# Reshaping a nanobody against a Bosea DNA transformation protein

The surface this nanobody covers has an aromatic patch, flanked by positively charged side chains from strands, loops and a helix. It belongs to a DNA transformation protein from an unclassified Bosea, possibly just one domain of it.

Target sequence: MEVAALEDVFAPLGPVQIRRMFGGRGIYADGLMFALEIGGVIYLKTCEANRSAFRESGSEPFRYVSRGAERETSYWRLPDNALDDPDILAGWVTLARQAATTTATVRRRGSLARKLPR

Starting nanobody: QVQLVESGGGSVQAGGSLRLSCAASGTISRIHIDGWFRQAPGKEREGVAALIFDGSYTYYADSVKGRFTVSLDNAKNTVYLQMNSLKPEDTALYYCAAQDDDDFELDDPDYYDYWGQGTQVTVSA

The predicted pose of the binder on its target:
């Protein structure tokens, strides 16, 4: 997907930064990746608390093979109707940004524990 | 729990080669991303290479592109870092690391959950 087209998808929802990633694009807000674009498909970051909403909408995770097994990621496909309605898109993006923040908070707590010798 | 053990470090002359190994054990099914980091005296730990999708995608820091190659041997649960054309500035303590989450931040050590103890690489002029 062209970067300009991807920017147009997210522009109404506030500023984002887009970075090239492994065969696709990472979409960032406030320094945190909340979405991934691979092969023209947008995937949104999920967390345990909100993943069921994606599943109930008929979304599916981005999957890949690692260590000989198929693995699901925490990035789930943007539901099909979201691109047709800005309010629907905003709702899903809100969940994704919340998931990214929640994940970052857990990582910072764990990282600080590892970095504080005693 | 995942345990990582590096080996293969040592001293070489500039222009030489070394191959580092990172053997993984434990719940290796939790590993999403494998990475290599290095830390020279007085410097911050920096990302060197990473591997995802069983090696179909690899990342390299600009300073090592074309000289270093990261790979995975699934049968041995071992990640390798082949280091060619070594320079004195490659001298550092090298760490392998792994993420059990899929945040896809390949070169940021704060995103890696498991760490080896490190293996020293020393490159003489």

All structures and outcomes here are computed, and none is measured. Numbering is sequential along each chain, with no antibody scheme.

The binder starts with F53 and F104 against the target's aromatics and several CDR3 aspartates facing target K45 and R107. Each trial modifies the current lead, initially this design, and is compared with it.

## Trial 1: S29V and Y111L

Following S29V and Y111L, the binder is predicted to bind more weakly. In CDR1, position 29 keeps its backbone hydrogen bond to target R71. In CDR3, leucine packs against and hydrogen-bonds to target R107, as tyrosine did. These contacts do not explain the decline, and the lead stays.

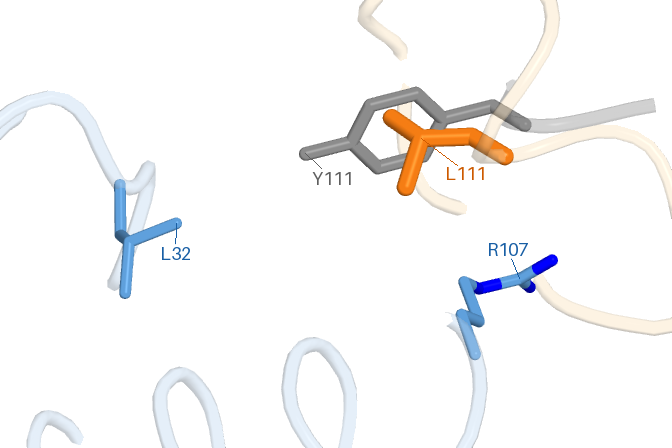
Y111L near target L32 and R107, with the old side chain gray, the new one orange and target residues blue. In every panel, a dashed line is a polar contact in that particular model; the text follows the consensus of the predictions, so the two can differ.

## Trial 2: D34E and F53E

Here D34E and F53E lower predicted binding, and the variant is dropped. D34 in CDR1 formed a salt bridge with target R67, while F53 in CDR2 lay against target F62 and Y64. A carboxylate is plausibly a poor partner for those rings, but the variant cannot be docked reliably, so its contacts are unknown.

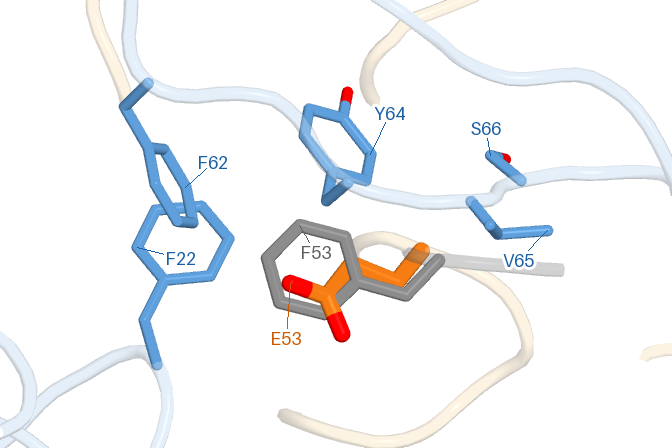
F53E beside target F22, F62 and Y64.

## Trial 3: I52L, F53G and F104L

Together, I52L, F53G and F104L are expected to leave binding about as it is. The binder shifts. Glycine gives up the packing of F53, and L104 in CDR3 exchanges target M21, F22 and M33 for T73, keeping Y75. Meanwhile, L52 in CDR2 extends its reach from target F22 to F62 and Y64, perhaps compensating. The lead is unchanged.

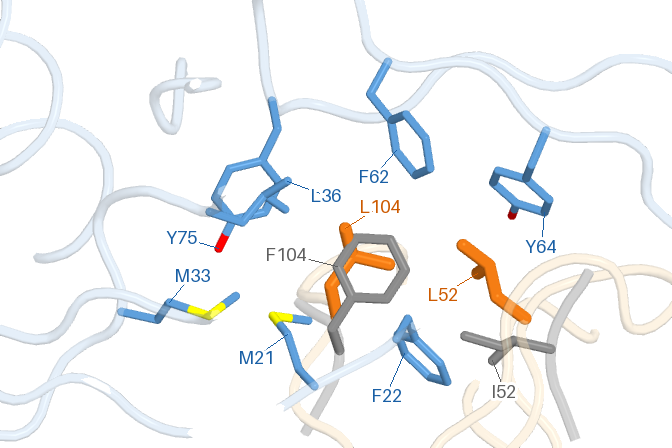
F104L and I52L among target F22, F62, Y64 and Y75.

## Trial 4: D101Y and F104R

The D101Y, F104R variant probably binds far worse and is discarded. It removes a CDR3 salt bridge to target R107 and puts a charge where phenylalanine met hydrophobic side chains. Either could be costly, but no trustworthy pose emerges to show how.

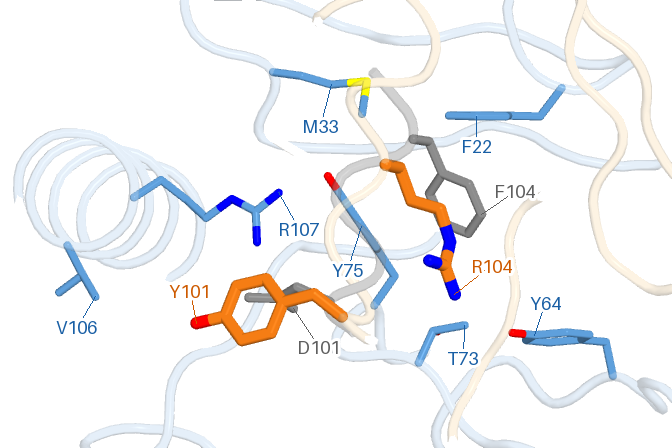
F104R and D101Y with target F22, Y75 and R107.

## Trial 5: D103W and D110H

Swapping in D103W and D110H should leave an about equally good binder. Position 103 in CDR3 trades salt bridges with target K45 and R107 for packing against K45, A100, T103 and A104. Position 110 replaces a hydrogen bond to target S111 with a backbone bond to R107. The new packing may offset the lost charge pairs. Neither substitution is kept.

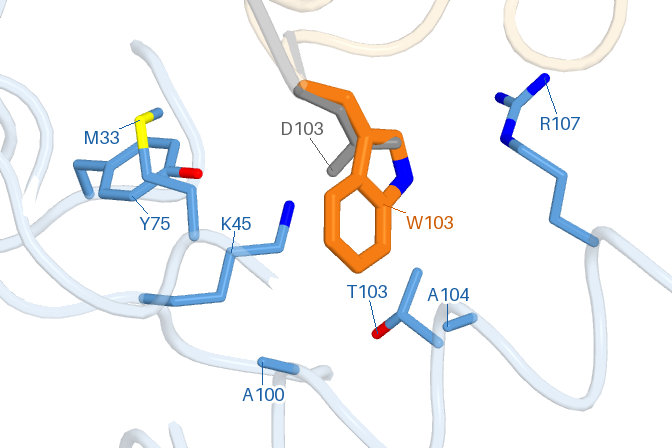
D103W near target K45, A100, T103 and A104.

## Trial 6: R30K and D110I

For R30K and D110I, the computed verdict is improved binding. CDR1 position 30 only grazes target R71, before and after. Isoleucine at 110 gives up the hydrogen bond to target S111 and rests against R107, R108 and S111. Arginine's carbon stem offers a hydrophobic surface, which could explain the gain, though D110I is not tested alone. Both substitutions enter the lead.

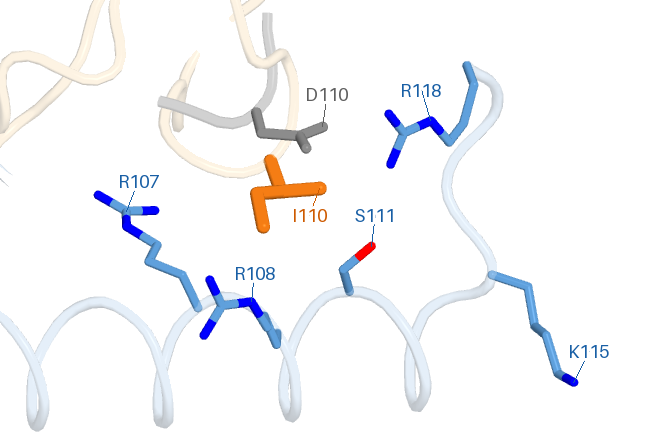
D110I against target R107, R108 and S111.

## Trial 7: S29D, D34M and F53G

Following S29D, D34M and F53G, the modelled binder holds the target more strongly. Yet all three positions lose contacts: the backbone bond from 29 to target R71, the salt bridge from 34 to R67, and the packing of 53 on F62, Y64 and T73.

The pose shifts, letting the backbones of binder I28 and I31 hydrogen-bond to target R67, and binder H32 to target S66. The benefit may lie in this reseating of CDR1. All three substitutions carry forward.

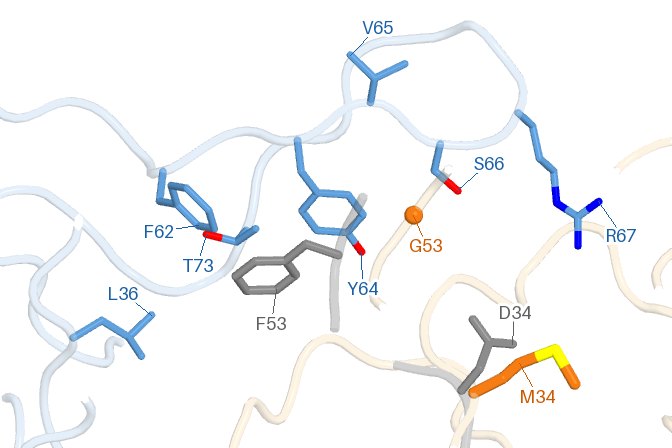
F53G and D34M near target F62, Y64, S66 and R67.

## Trial 8: I28T, F104L and I110D

Here I28T, F104L and I110D reduce predicted binding. T28 preserves the backbone bond to target R67. L104 retains most of phenylalanine's partners but loses target Y64. Aspartate at 110 no longer packs on target R107 and, despite its opposite charge, scarcely meets it. This fits a preference for packing at 110 without proving it. The lead stands.

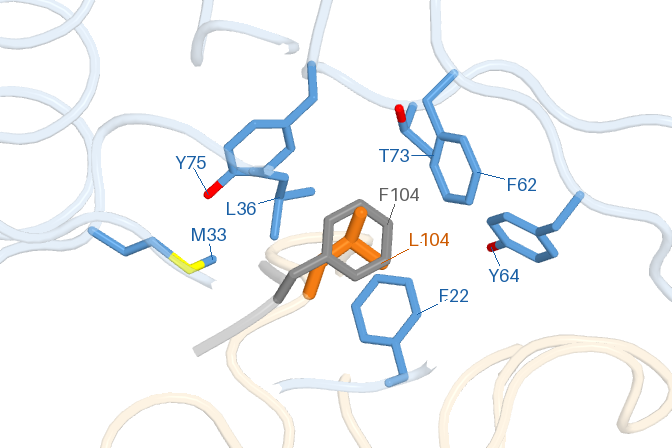
F104L surrounded by target F22, F62, Y64 and Y75.

## Trial 9: L106V and D107Y

The CDR3 pair L106V and D107Y is expected to weaken binding. Valine stays on target F22 and adds M21. Tyrosine packs on target R19 and M21 and hydrogen-bonds to the R20 backbone, but sacrifices aspartate's salt bridge to R19. That charge pair may be worth more than the added surface. Neither change is adopted.

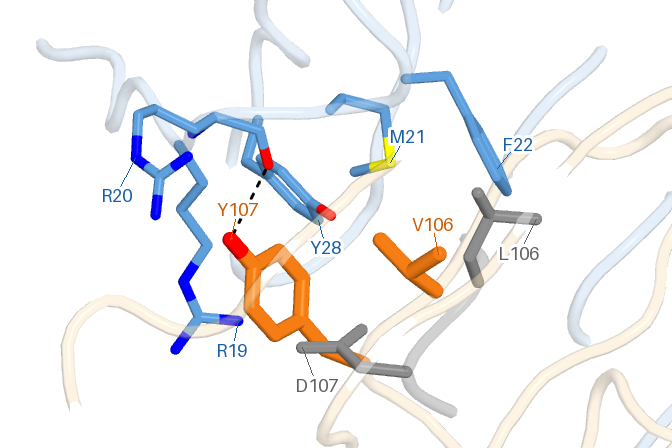
D107Y and L106V beside target R19, R20, M21 and F22.

## Trial 10: I33L, Y59W and D113R

The I33L, Y59W, D113R variant probably binds much worse. CDR1 position 33 has little contact either way, and W59 in CDR2 gains packing on target M21. The charge reversal at CDR3 position 113 removes a salt bridge to target R107, making it a likely contributor. Binder H32 also loses target S66. The lead remains.

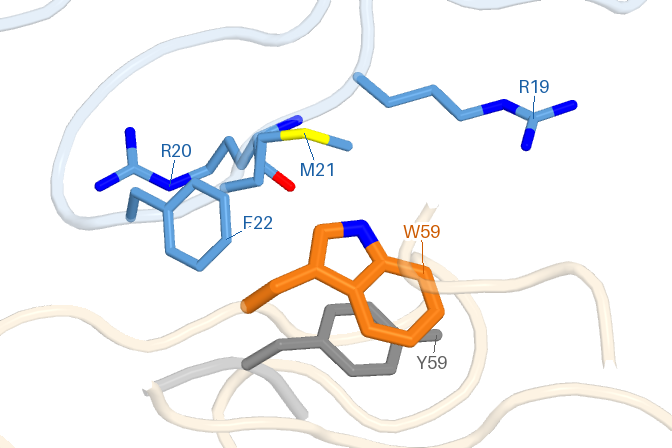
Y59W near target M21 and F22.

## Trial 11: Y57M and L106I

Swapping in Y57M and L106I should give a weaker binder, so both are set aside. Methionine in CDR2 touches target F22, F62 and Y64, as tyrosine did, while I106 keeps F22 and adds M21. A flat ring may suit this aromatic patch better than a flexible chain, but the contacts reveal no clear cause.

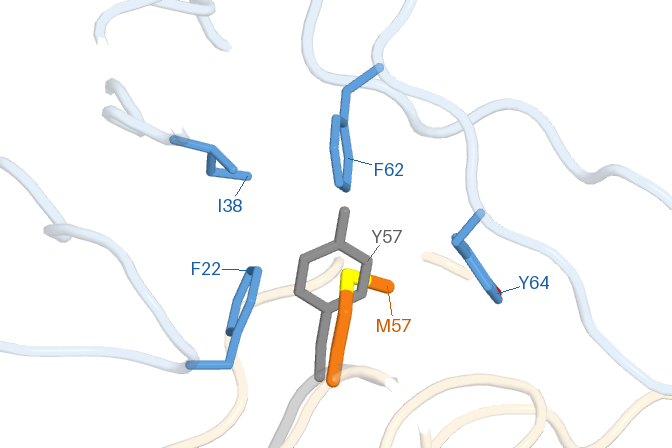
Y57M facing target F22, F62 and Y64.

## Trial 12: I52Y, D102S and I110T

With I52Y, D102S and I110T, predicted binding worsens sharply. Y52 keeps target Y64 but loses F22. Serine at CDR3 position 102 drops aspartate's hydrogen bonds to target S74, and T110 replaces packing on R107 with a backbone bond. Binder D103 also loses its salt bridge to R107. The losses are too scattered to blame one substitution, and none is kept.

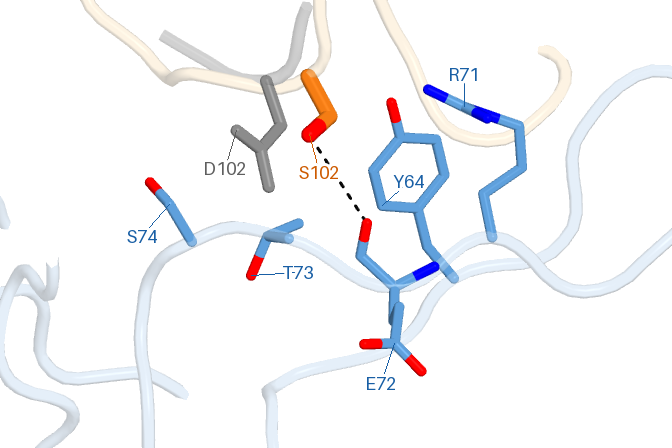
D102S near target T73 and S74.

## Trial 13: F104R and Y112D

Following F104R and Y112D, the binder is predicted to bind far more weakly. CDR3 position 112 hardly meets the target in either form. Phenylalanine at 104 sat among target F22, L36, F62, Y64, T73 and Y75. Arginine abandons them as the pose shifts, pairing with target E72 but approaching the like-charged R51. A salt bridge seems a poor replacement for this hydrophobic contact. The lead holds.

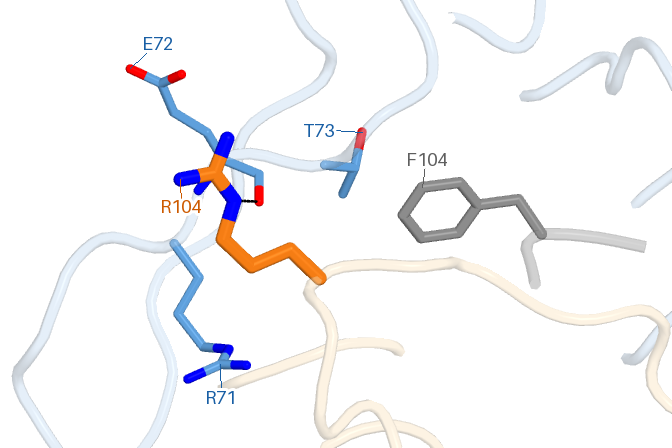
F104R near target R71, E72 and T73, with the old binder laid onto the new pose.

## Trial 14: I31Q, D107N and Y111M

Here I31Q, D107N and Y111M greatly lower computed binding, and are rejected. Q31 retains the backbone bond to target R67, while M111 keeps target R107 but loses T103. Asparagine at 107 resembles aspartate in shape but lacks its charge, and the salt bridge to target R19 disappears. As in trial 9, that loss may matter.

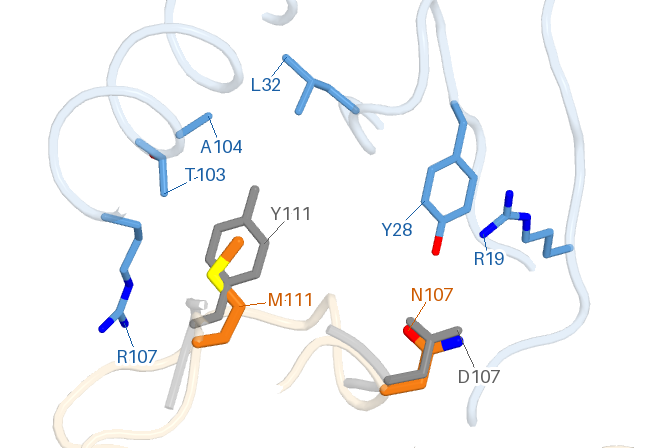
Y111M and D107N with target R19, T103 and R107.

## Trial 15: F104L and L106V

Combining F104L and L106V is expected to improve binding. L104 releases target L36 and Y64 but keeps F22, F62, T73 and Y75, and V106 stays on F22. Binder D101 gains a salt bridge to target R107, and binder E105 packs on target K45. Smaller hydrophobic side chains may let CDR3 settle differently.

Both substitutions join the lead. Each appeared in a weaker variant earlier, so a combination's result need not apply to its parts.

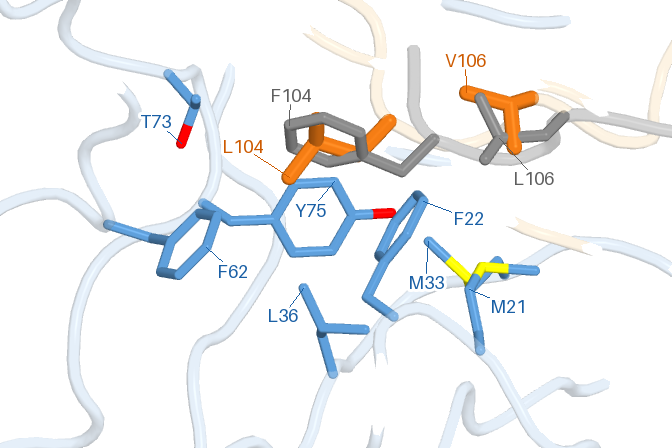
F104L and L106V among target F22, F62, T73 and Y75.

## Trial 16: D101E and L104S

The D101E, L104S variant probably binds far worse and is not retained. Glutamate preserves the charge at 101 but loses the salt bridge to target R107, suggesting that length matters. Small, polar serine keeps only target Y75 of leucine's partners, probably leaving the hydrophobic site underfilled.

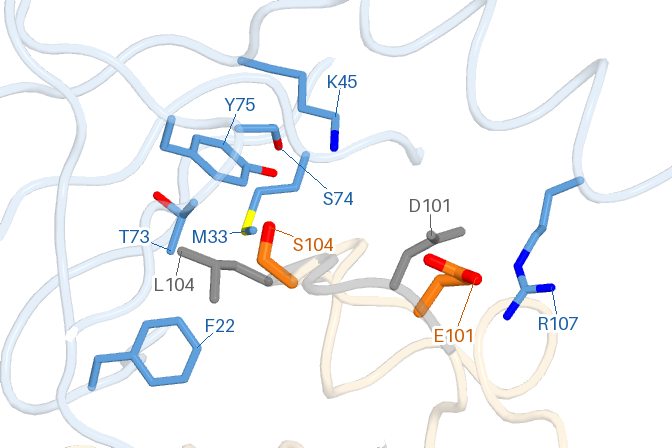
L104S and D101E with target F22, T73, Y75 and R107.

## The resulting design

The best design comes from trial 15 and carries S29D, R30K, D34M, F53G, F104L, L106V and D110I. It is predicted to bind far better than the start, with a confidently modelled interface.

Final sequence: QVQLVESGGGSVQAGGSLRLSCAASGTIDKIHIMGWFRQAPGKEREGVAALIGDGSYTYYADSVKGRFTVSLDNAKNTVYLQMNSLKPEDTALYYCAAQDDDDLEVDDPIYYDYWGQGTQVTVSA

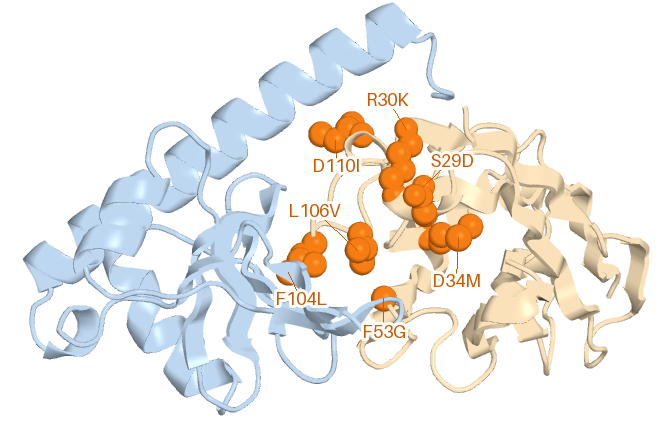
The final complex, with the target pale blue, the binder pale orange and side chains that differ from the start as orange spheres.

## What this target wants

Because substitutions come in groups, preferences at single positions are inferences. The predictions favor hydrophobic coverage of target F22, F62, Y64 and Y75, supplied by binder I52, Y57, L104 and V106. Position 104 accommodates leucine or phenylalanine, whereas every variant with arginine or serine there fares far worse.

Around that core, they favor acidic binder residues: D101 and D113 for target R107, D107 for R19, D102 for R71, and D103 and E105 for K45. Position 103 appears more forgiving, tolerating tryptophan alongside D110H. Along the target helix, binder I110 and Y111 provide packing against R107. CDR1 grips target R67 through its backbone and H32, in a pose that includes glycine at 53.

The predictions argue against charged or small polar side chains at 104, removing the negative charge at 107 or 113, and replacing the tyrosines at 57 and 111.